Engineer: The target is a Nudix hydrolase domain-containing protein from the Patescibacteria group.

Target sequence: MLPTLLTTTILTNKNGDLLLVKRANNPFFGLWSLPGGKVNTDELLSESSIREIEEELGIKMKEVTPIGFIELDKPNHAIVFIYSSIFIFDEDKLDPATREISDIKWVSIDKIDSYEPFPPNHRKVIDFYLNKIQARKC

Starting minibinder: SDSEEALLVALKEYLQKLDESNKEEFIEIVKSFLEYFKNKYKLSEKVKDLIKEVEEKIKVIEKKLKESQ

Predicted structure:
Amino acid sequence: MLPTLLTTTILTNKNGDLLLVKRANNPFFGLWSLPGGKVNTDELLSESSIREIEEELGIKMKEVTPIGFIELDKPNHAIVFIYSSIFIFDEDKLDPATREISDIKWVSIDKIDSYEPFPPNHRKVIDFYLNKIQARKC
Amino acid sequence: SDSEEALLVALKEYLQKLDESNKEEFIEIVKSFLEYFKNKYKLSEKVKDLIKEVEEKIKVIEKKLKESQ
């Protein structure tokens, strides 16, 4: 059985805040999540990440950095490729796509859990990232 | 071959990105990916050949990093 290929992107600003996007679609309508989506058949993983950001947020990132991956068995078999980028544009340039995203917010790491619940795969990506930056301290 | 789709997509990107970047963190991500999927999926010869190509590229990059200061 062929897994679904997904990208999910950790965007941070100069303060280290994480960009969350509020879903305007089912499933998980109204939950805070991360930018991302399915990889198209004729694109690289990094191109998928950049395209999803442009489609969802109206900004064309110049580059994104791979930081890892997770495999999901449920509800569907999927591999999530995790990218990061530091957002260097004026934050007022963000232009969320209203059919997909109803709100955006830059959230400090220490307050991220107050935005629960997240979609389960996005919770796992957030945890992956938090573990990665905490490992840097040790 | 059906279970290989993620490997093919990722290997294509990693091969291309290794030509553009030699950052140690990225190399470790690629190694982790190869280790995880080599043991999990039955691989076709095309995938095995791409893996060998990626592994050889990493060896060359790591040798250059060891030698440069």

Analyst: Every structure and every effect on binding here is a computational prediction, not a measurement.

Engineer: What does Y36V, in the binder's second helix, do?

Analyst: Predicted binding is improved, so it enters the parent sequence. Tyr36 packs against the target's Phe69 and Glu71 and hydrogen-bonds to the latter. Valine keeps only the packing, while binder Lys40 also settles against Glu71. A compact hydrophobic group apparently suffices.

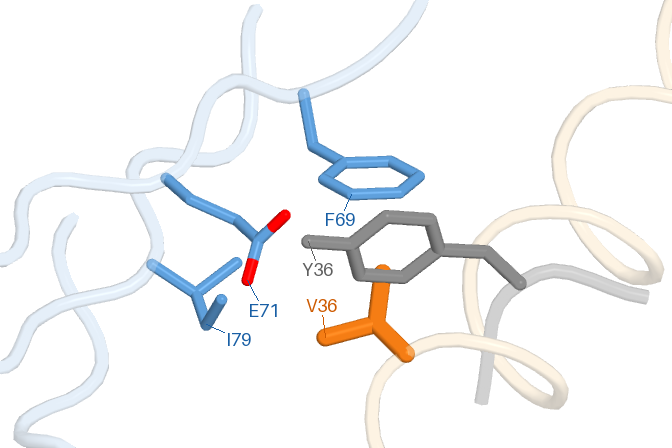
Y36V near target Phe69, Glu71 and Ile79, with the old side chain gray, the new one orange and target residues blue. Only one of the repeated predictions is pictured each time, with dashes for its possible hydrogen bonds; the discussion ignores those that don't recur across predictions.

Engineer: And E4S with F26A?

Analyst: Predicted affinity is far lower. In the parent sequence, Glu4 rests on the target's Leu2 and Phe26 on its Pro66. Both replacements are smaller and may give up that packing, but the variant has no reliable placement, and neither can be blamed alone.

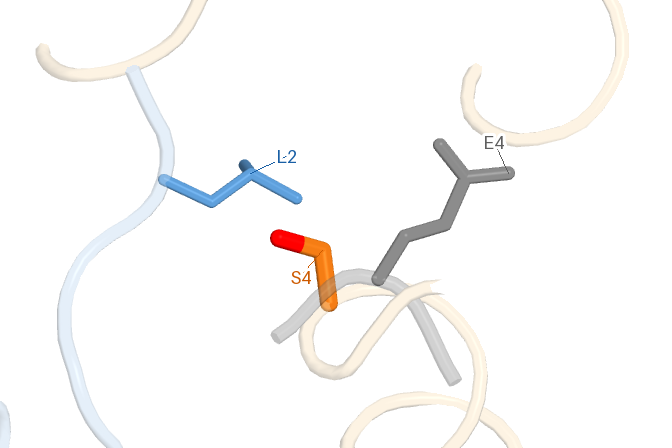
E4S beside target Leu2.

Engineer: What about A6E and Y41H?

Analyst: The pair is predicted to bind much more weakly. Ala6, in the first helix, meets the target's Leu5, and loop residue Tyr41 covers its Leu2 and Pro3. Added polarity could disturb either greasy contact, though no dependable complex emerges to tell.

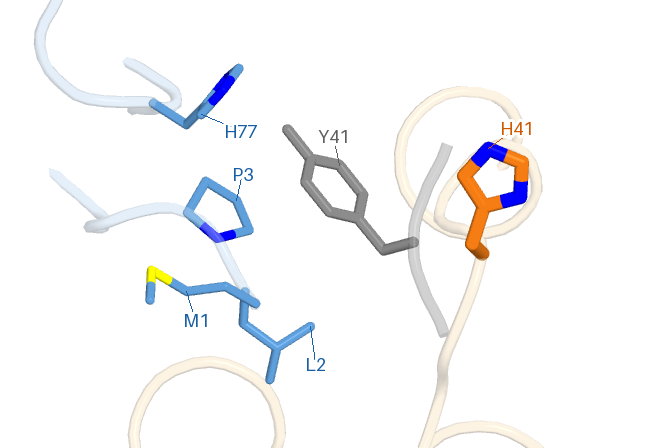
Y41H with target Met1, Leu2, Pro3 and His77.

Engineer: How does S3V fare, early in the first helix?

Analyst: Predicted affinity decreases. Ser3 touches the target's Leu2, whereas valine finds no consistent partner. The binder shifts, and its Glu4 and Leu7 lose Leu2 too, which may outweigh new contacts in the second helix.

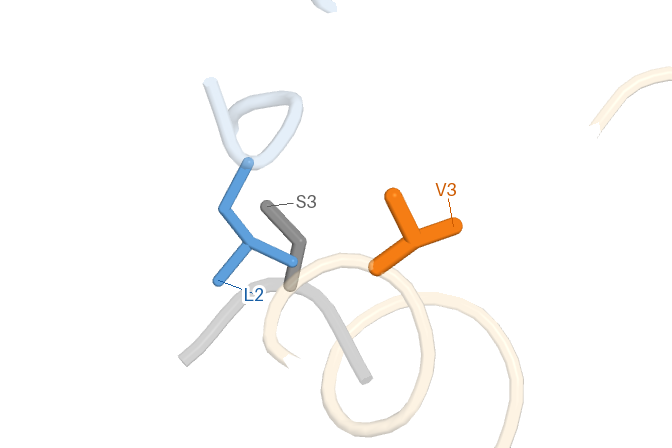
S3V beside target Leu2.

Engineer: Suppose L7M is combined with E25W?

Analyst: Predicted binding is sharply reduced, with no convincing arrangement of the complex. Leu7 packs on the target's Leu2, and Glu25, in the second helix, forms a salt bridge with its Arg136. Tryptophan cannot supply that charge, but this round doesn't separate the mutations.

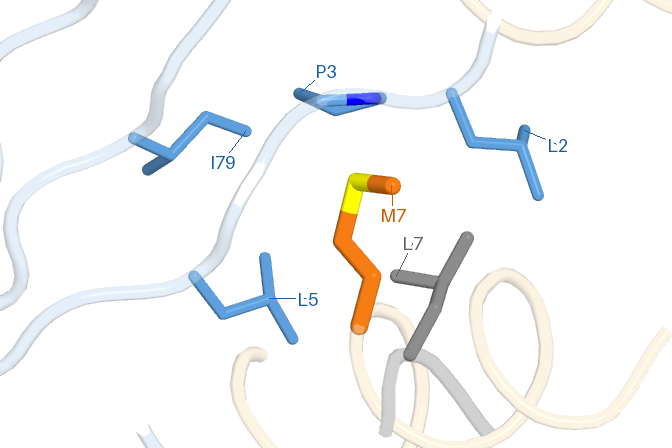
L7M among target Leu2, Pro3, Leu5 and Ile79.

Engineer: What happens with A6F?

Analyst: Predicted affinity is lower. Phenylalanine reaches beyond the target's Leu5 to Pro3 and Ile79, but binder Tyr14 loses target Leu45, and binder Val36 and Lys40 stop packing on target Glu71. The ring may wedge the surfaces apart.

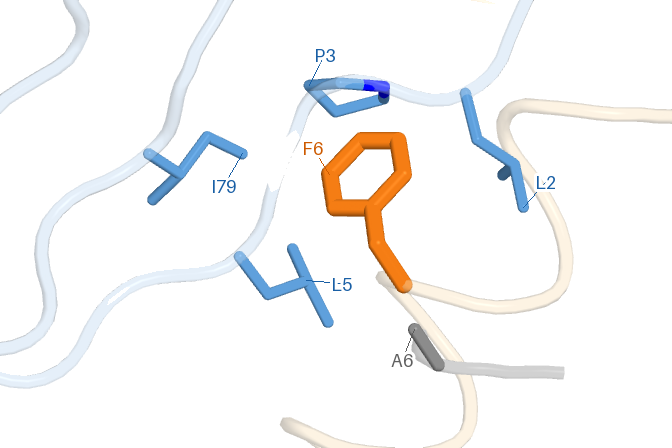
A6F among target Leu2, Pro3, Leu5 and Ile79.

Engineer: And F33R, in the second helix?

Analyst: It is predicted to bind far more weakly, and its position is uncertain. Phe33 sits against the target's Phe69 and Phe81, on its strands. Arginine would push a charge into that aromatic cluster, which is probably costly.

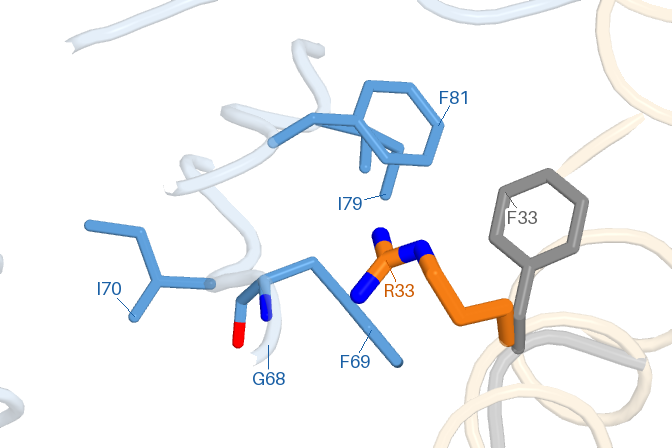
F33R with target Gly68, Phe69, Ile70, Ile79 and Phe81.

Engineer: What does E25M do?

Analyst: Predicted affinity decreases steeply, leaving no trustworthy binding geometry. Neutral methionine cannot replace Glu25's salt bridge to the target's helical Arg136. Like the tryptophan variant, it suggests this position needs negative charge.

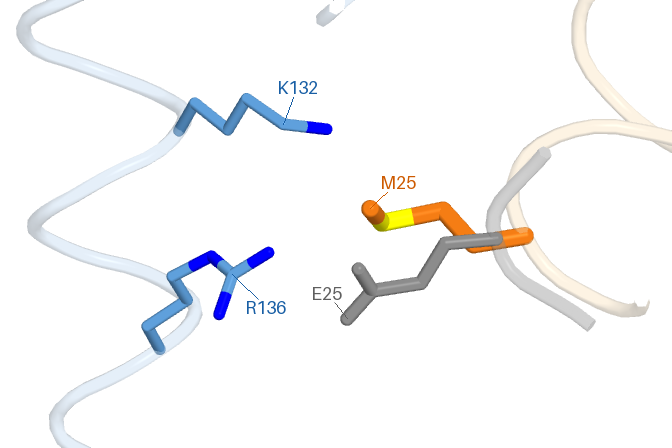
E25M near target Lys132 and Arg136.

Engineer: How about S32D, in the same helix?

Analyst: Predicted affinity increases, and the parent sequence takes on Asp32. Serine and aspartate both lie against the target's Phe69, and the only addition is distant, between binder Val9 and target Asp42. The contacts don't readily explain the gain.

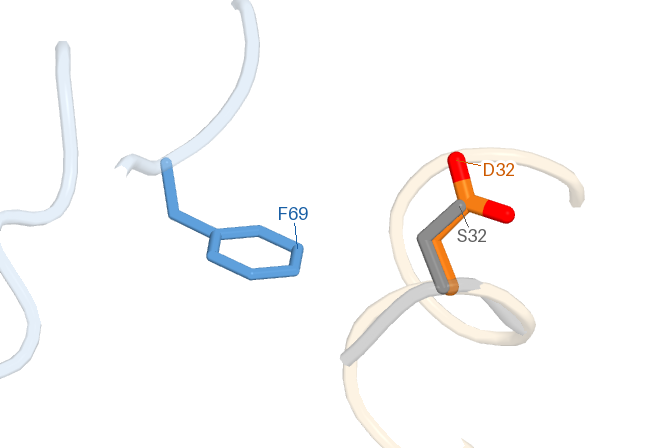
S32D beside target Phe69.

Engineer: What comes of S3E with F26Y?

Analyst: Predicted binding is improved, and both are carried forward. Tyr26 keeps phenylalanine's contact with the target's Pro66. Glu3 trades serine's packing on target Leu2 for a light brush with Leu2, Pro3 and Thr4, while binder Asp2 gains target Thr41. Neither mutation earns separate credit.

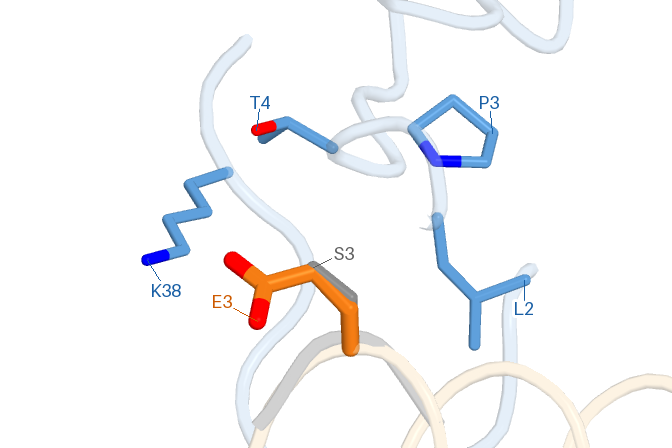
S3E near target Leu2, Pro3, Thr4 and Lys38.

Engineer: And Y26P?

Analyst: Predicted affinity is much lower. Proline loses the ring's hold on the target's Pro66, and binder Tyr14 leaves target Leu45. Lacking a backbone amide hydrogen, proline may also distort the second helix.

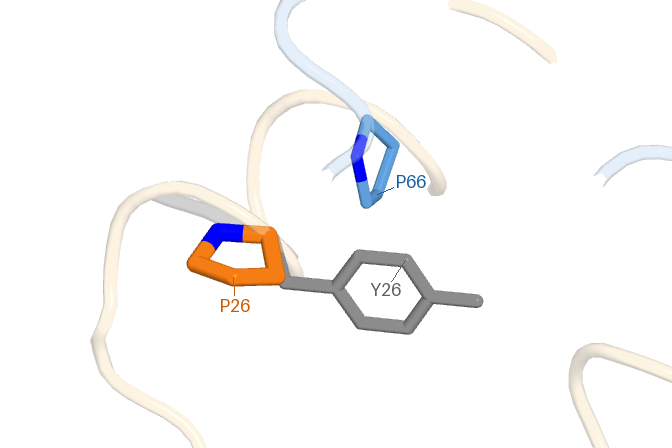
Y26P beside target Pro66.

Engineer: What about L7M alone?

Analyst: Predicted binding is greatly reduced. The side chain switches from the target's Leu2 to its Leu5. Branched leucine may hold the target's N-terminal stretch better than flexible methionine, so this mutation could also have contributed when paired with E25W.

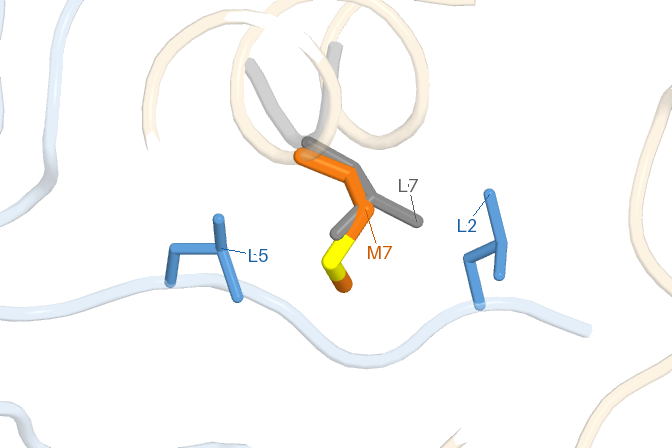
L7M with target Leu2 and Leu5.

Engineer: How does E5R, in the first helix, turn out?

Analyst: This variant is predicted to bind more tightly and becomes the parent sequence. Glu5 sits near a like charge, Asp42 in a target loop. Arginine forms a salt bridge with it and packs on neighbouring Thr41, plausibly turning repulsion into attraction.

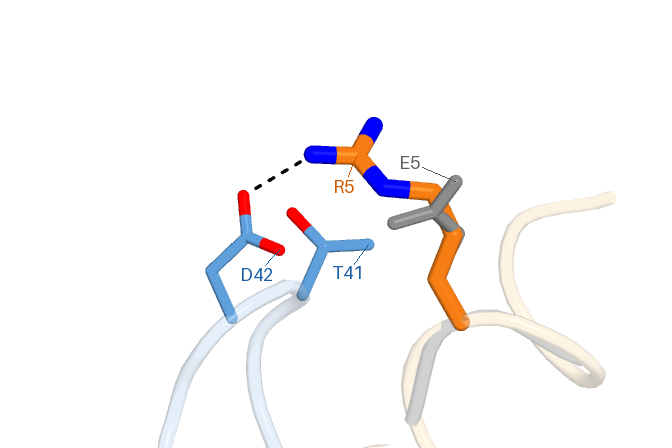
E5R with target Thr41 and Asp42.

Engineer: And R5N with V9Y?

Analyst: Predicted affinity decreases greatly. Asn5 loses the salt bridge and only grazes the target's Thr41 and Asp42. Tyr9 keeps valine's contact with Asp42 but swaps the target's hydrophobic Leu44 for Glu43. Either loss could matter.

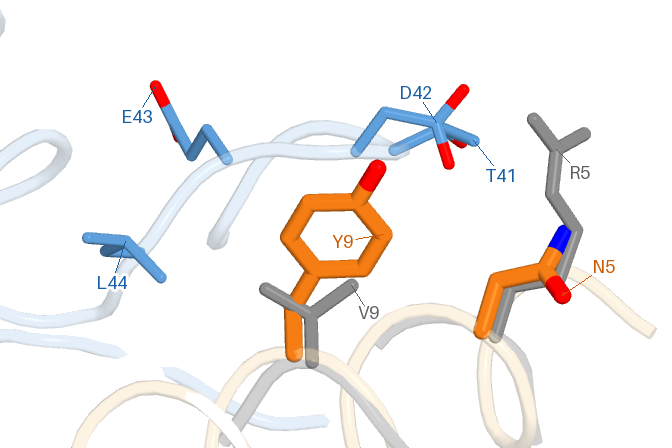
R5N and V9Y along target Thr41, Asp42, Glu43 and Leu44.

Engineer: What does E25D give?

Analyst: Predicted binding is essentially unchanged, and Glu25 stays. Glutamate now bridges both Lys132 and Arg136 on the target, while the shorter aspartate reaches only Arg136. Taken with methionine, this suggests charge matters more than length.

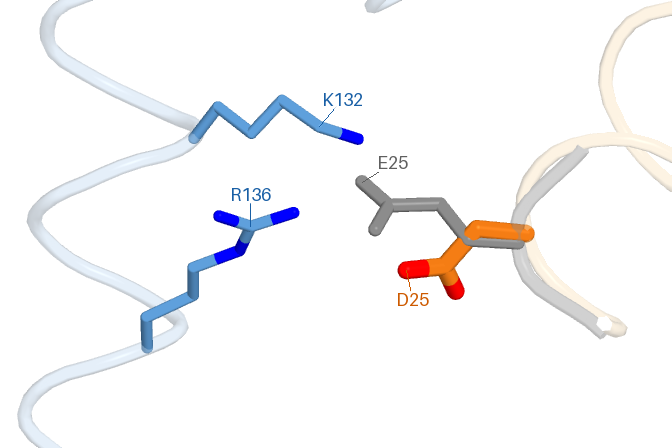
E25D near target Lys132 and Arg136.

Engineer: What about E13Y, in the first helix?

Analyst: Predicted binding is severely reduced, with no credible placement. Glu13 packs on the target's Leu44 and Leu45 and hydrogen-bonds to the backbone of Leu45 and Ser46, plus the Ser46 side chain. A bulky tyrosine probably cannot reproduce that carboxylate network.

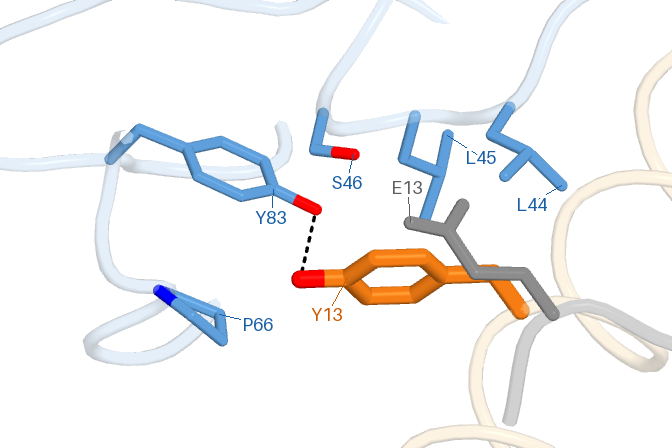
E13Y with target Leu44, Leu45, Ser46, Pro66 and Tyr83.

Engineer: And next door, Y14M?

Analyst: Predicted binding is about the same, so the parent sequence keeps Tyr14. Methionine exchanges the target's Leu45 for its Phe81, and binder Phe37 picks up target Leu2. One hydrophobic contact seems to substitute for another.

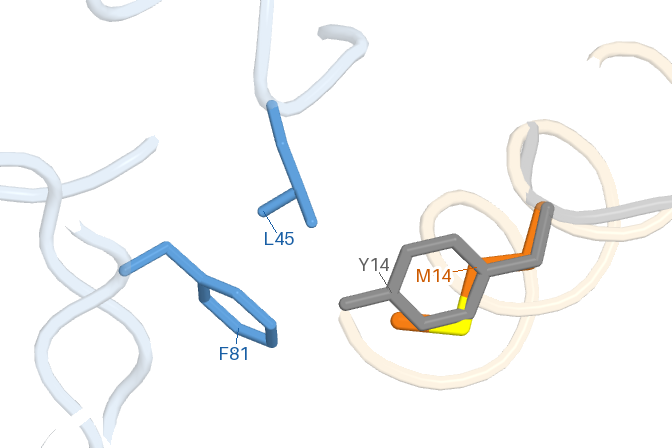
Y14M with target Leu45 and Phe81.

Engineer: How do E3H and F37W fare together?

Analyst: They are predicted to bind much more weakly. His3 leaves the target's Leu2 and scarcely reaches Pro3. Trp37, in the second helix, keeps phenylalanine's contact with target Ile79 but loses Pro3. The binder moves, breaking Arg5's salt bridge and Leu7's packing, and either mutation could be responsible.

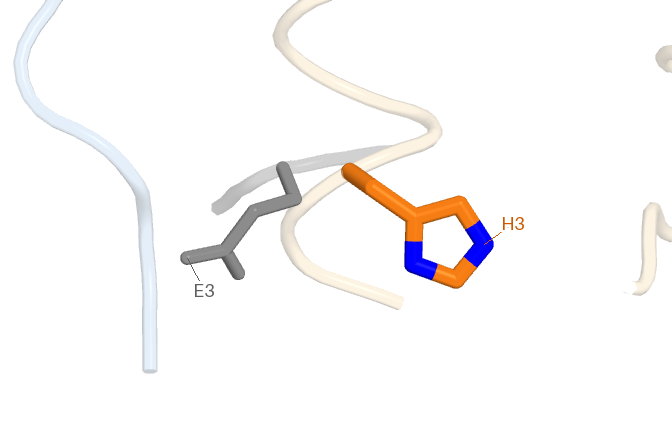
A close-up of E3H.

Engineer: What about E4W with Y14W?

Analyst: Predicted affinity is far lower. Glu4 lies on the target's Leu2 and Tyr14 on its Leu45. Either tryptophan might crowd its site, but the complex is too uncertain to say.

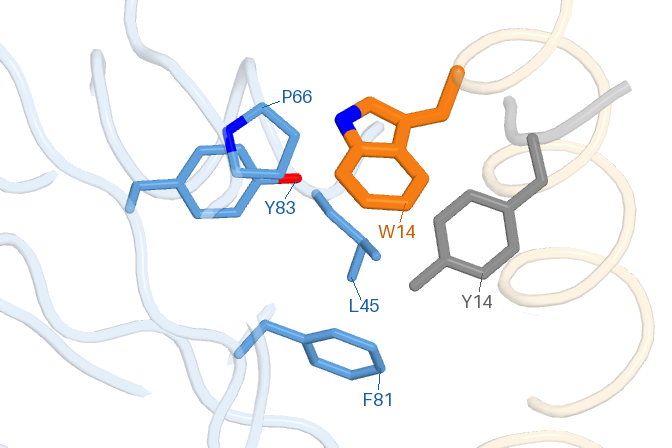
Y14W with target Leu45, Pro66, Phe81 and Tyr83.

Engineer: Which design comes out best?

Analyst: The one carrying S3E, E5R, F26Y, S32D and Y36V. Its interface is confidently modelled, and its predicted affinity is far higher than the starting design's.

Final sequence: SDEERALLVALKEYLQKLDESNKEEYIEIVKDFLEVFKNKYKLSEKVKDLIKEVEEKIKVIEKKLKESQ

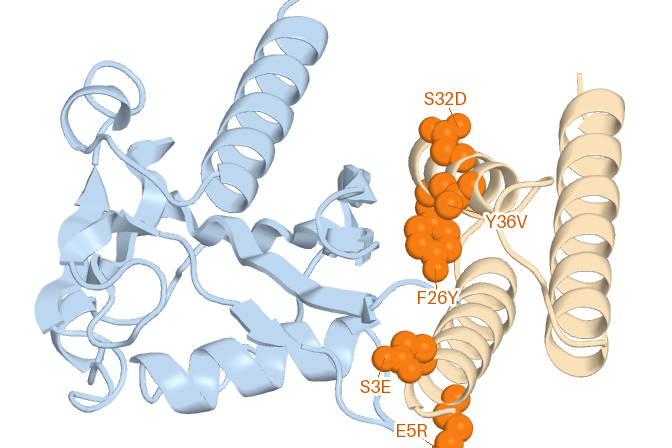
The final complex, with the target pale blue, the binder pale orange and side chains that differ from the start as orange spheres.

Engineer: So what does this target want from a binder?

Analyst: The predictions favor well-fitted hydrophobic packing supported by matched charges. On the binder's second helix, that means aromatic Phe33 against the target's Phe69, Ile79 and Phe81, compact Val36 nearby, and a ring at 26 over target Pro66. Aspartate is favored over serine at 32, for unclear reasons. On the first helix, they favor small Ala6 against target Leu5, leucine at 7 against target Leu2, and tyrosine or methionine at 14.

The favored polar anchors are binder Arg5 opposite target Asp42, binder Glu13 bonded to target Leu45 and Ser46, and an acidic residue at 25 facing target Arg136.

The predictions argue against valine at binder position 3, a large ring at 6 or 13, methionine at 7, neutralizing 25, proline at 26 and arginine at 33. Extra contacts alone are no guide: a hydrogen bond from binder Glu13 to target Tyr83 appears in several variants predicted to bind more weakly, and the best design does without it.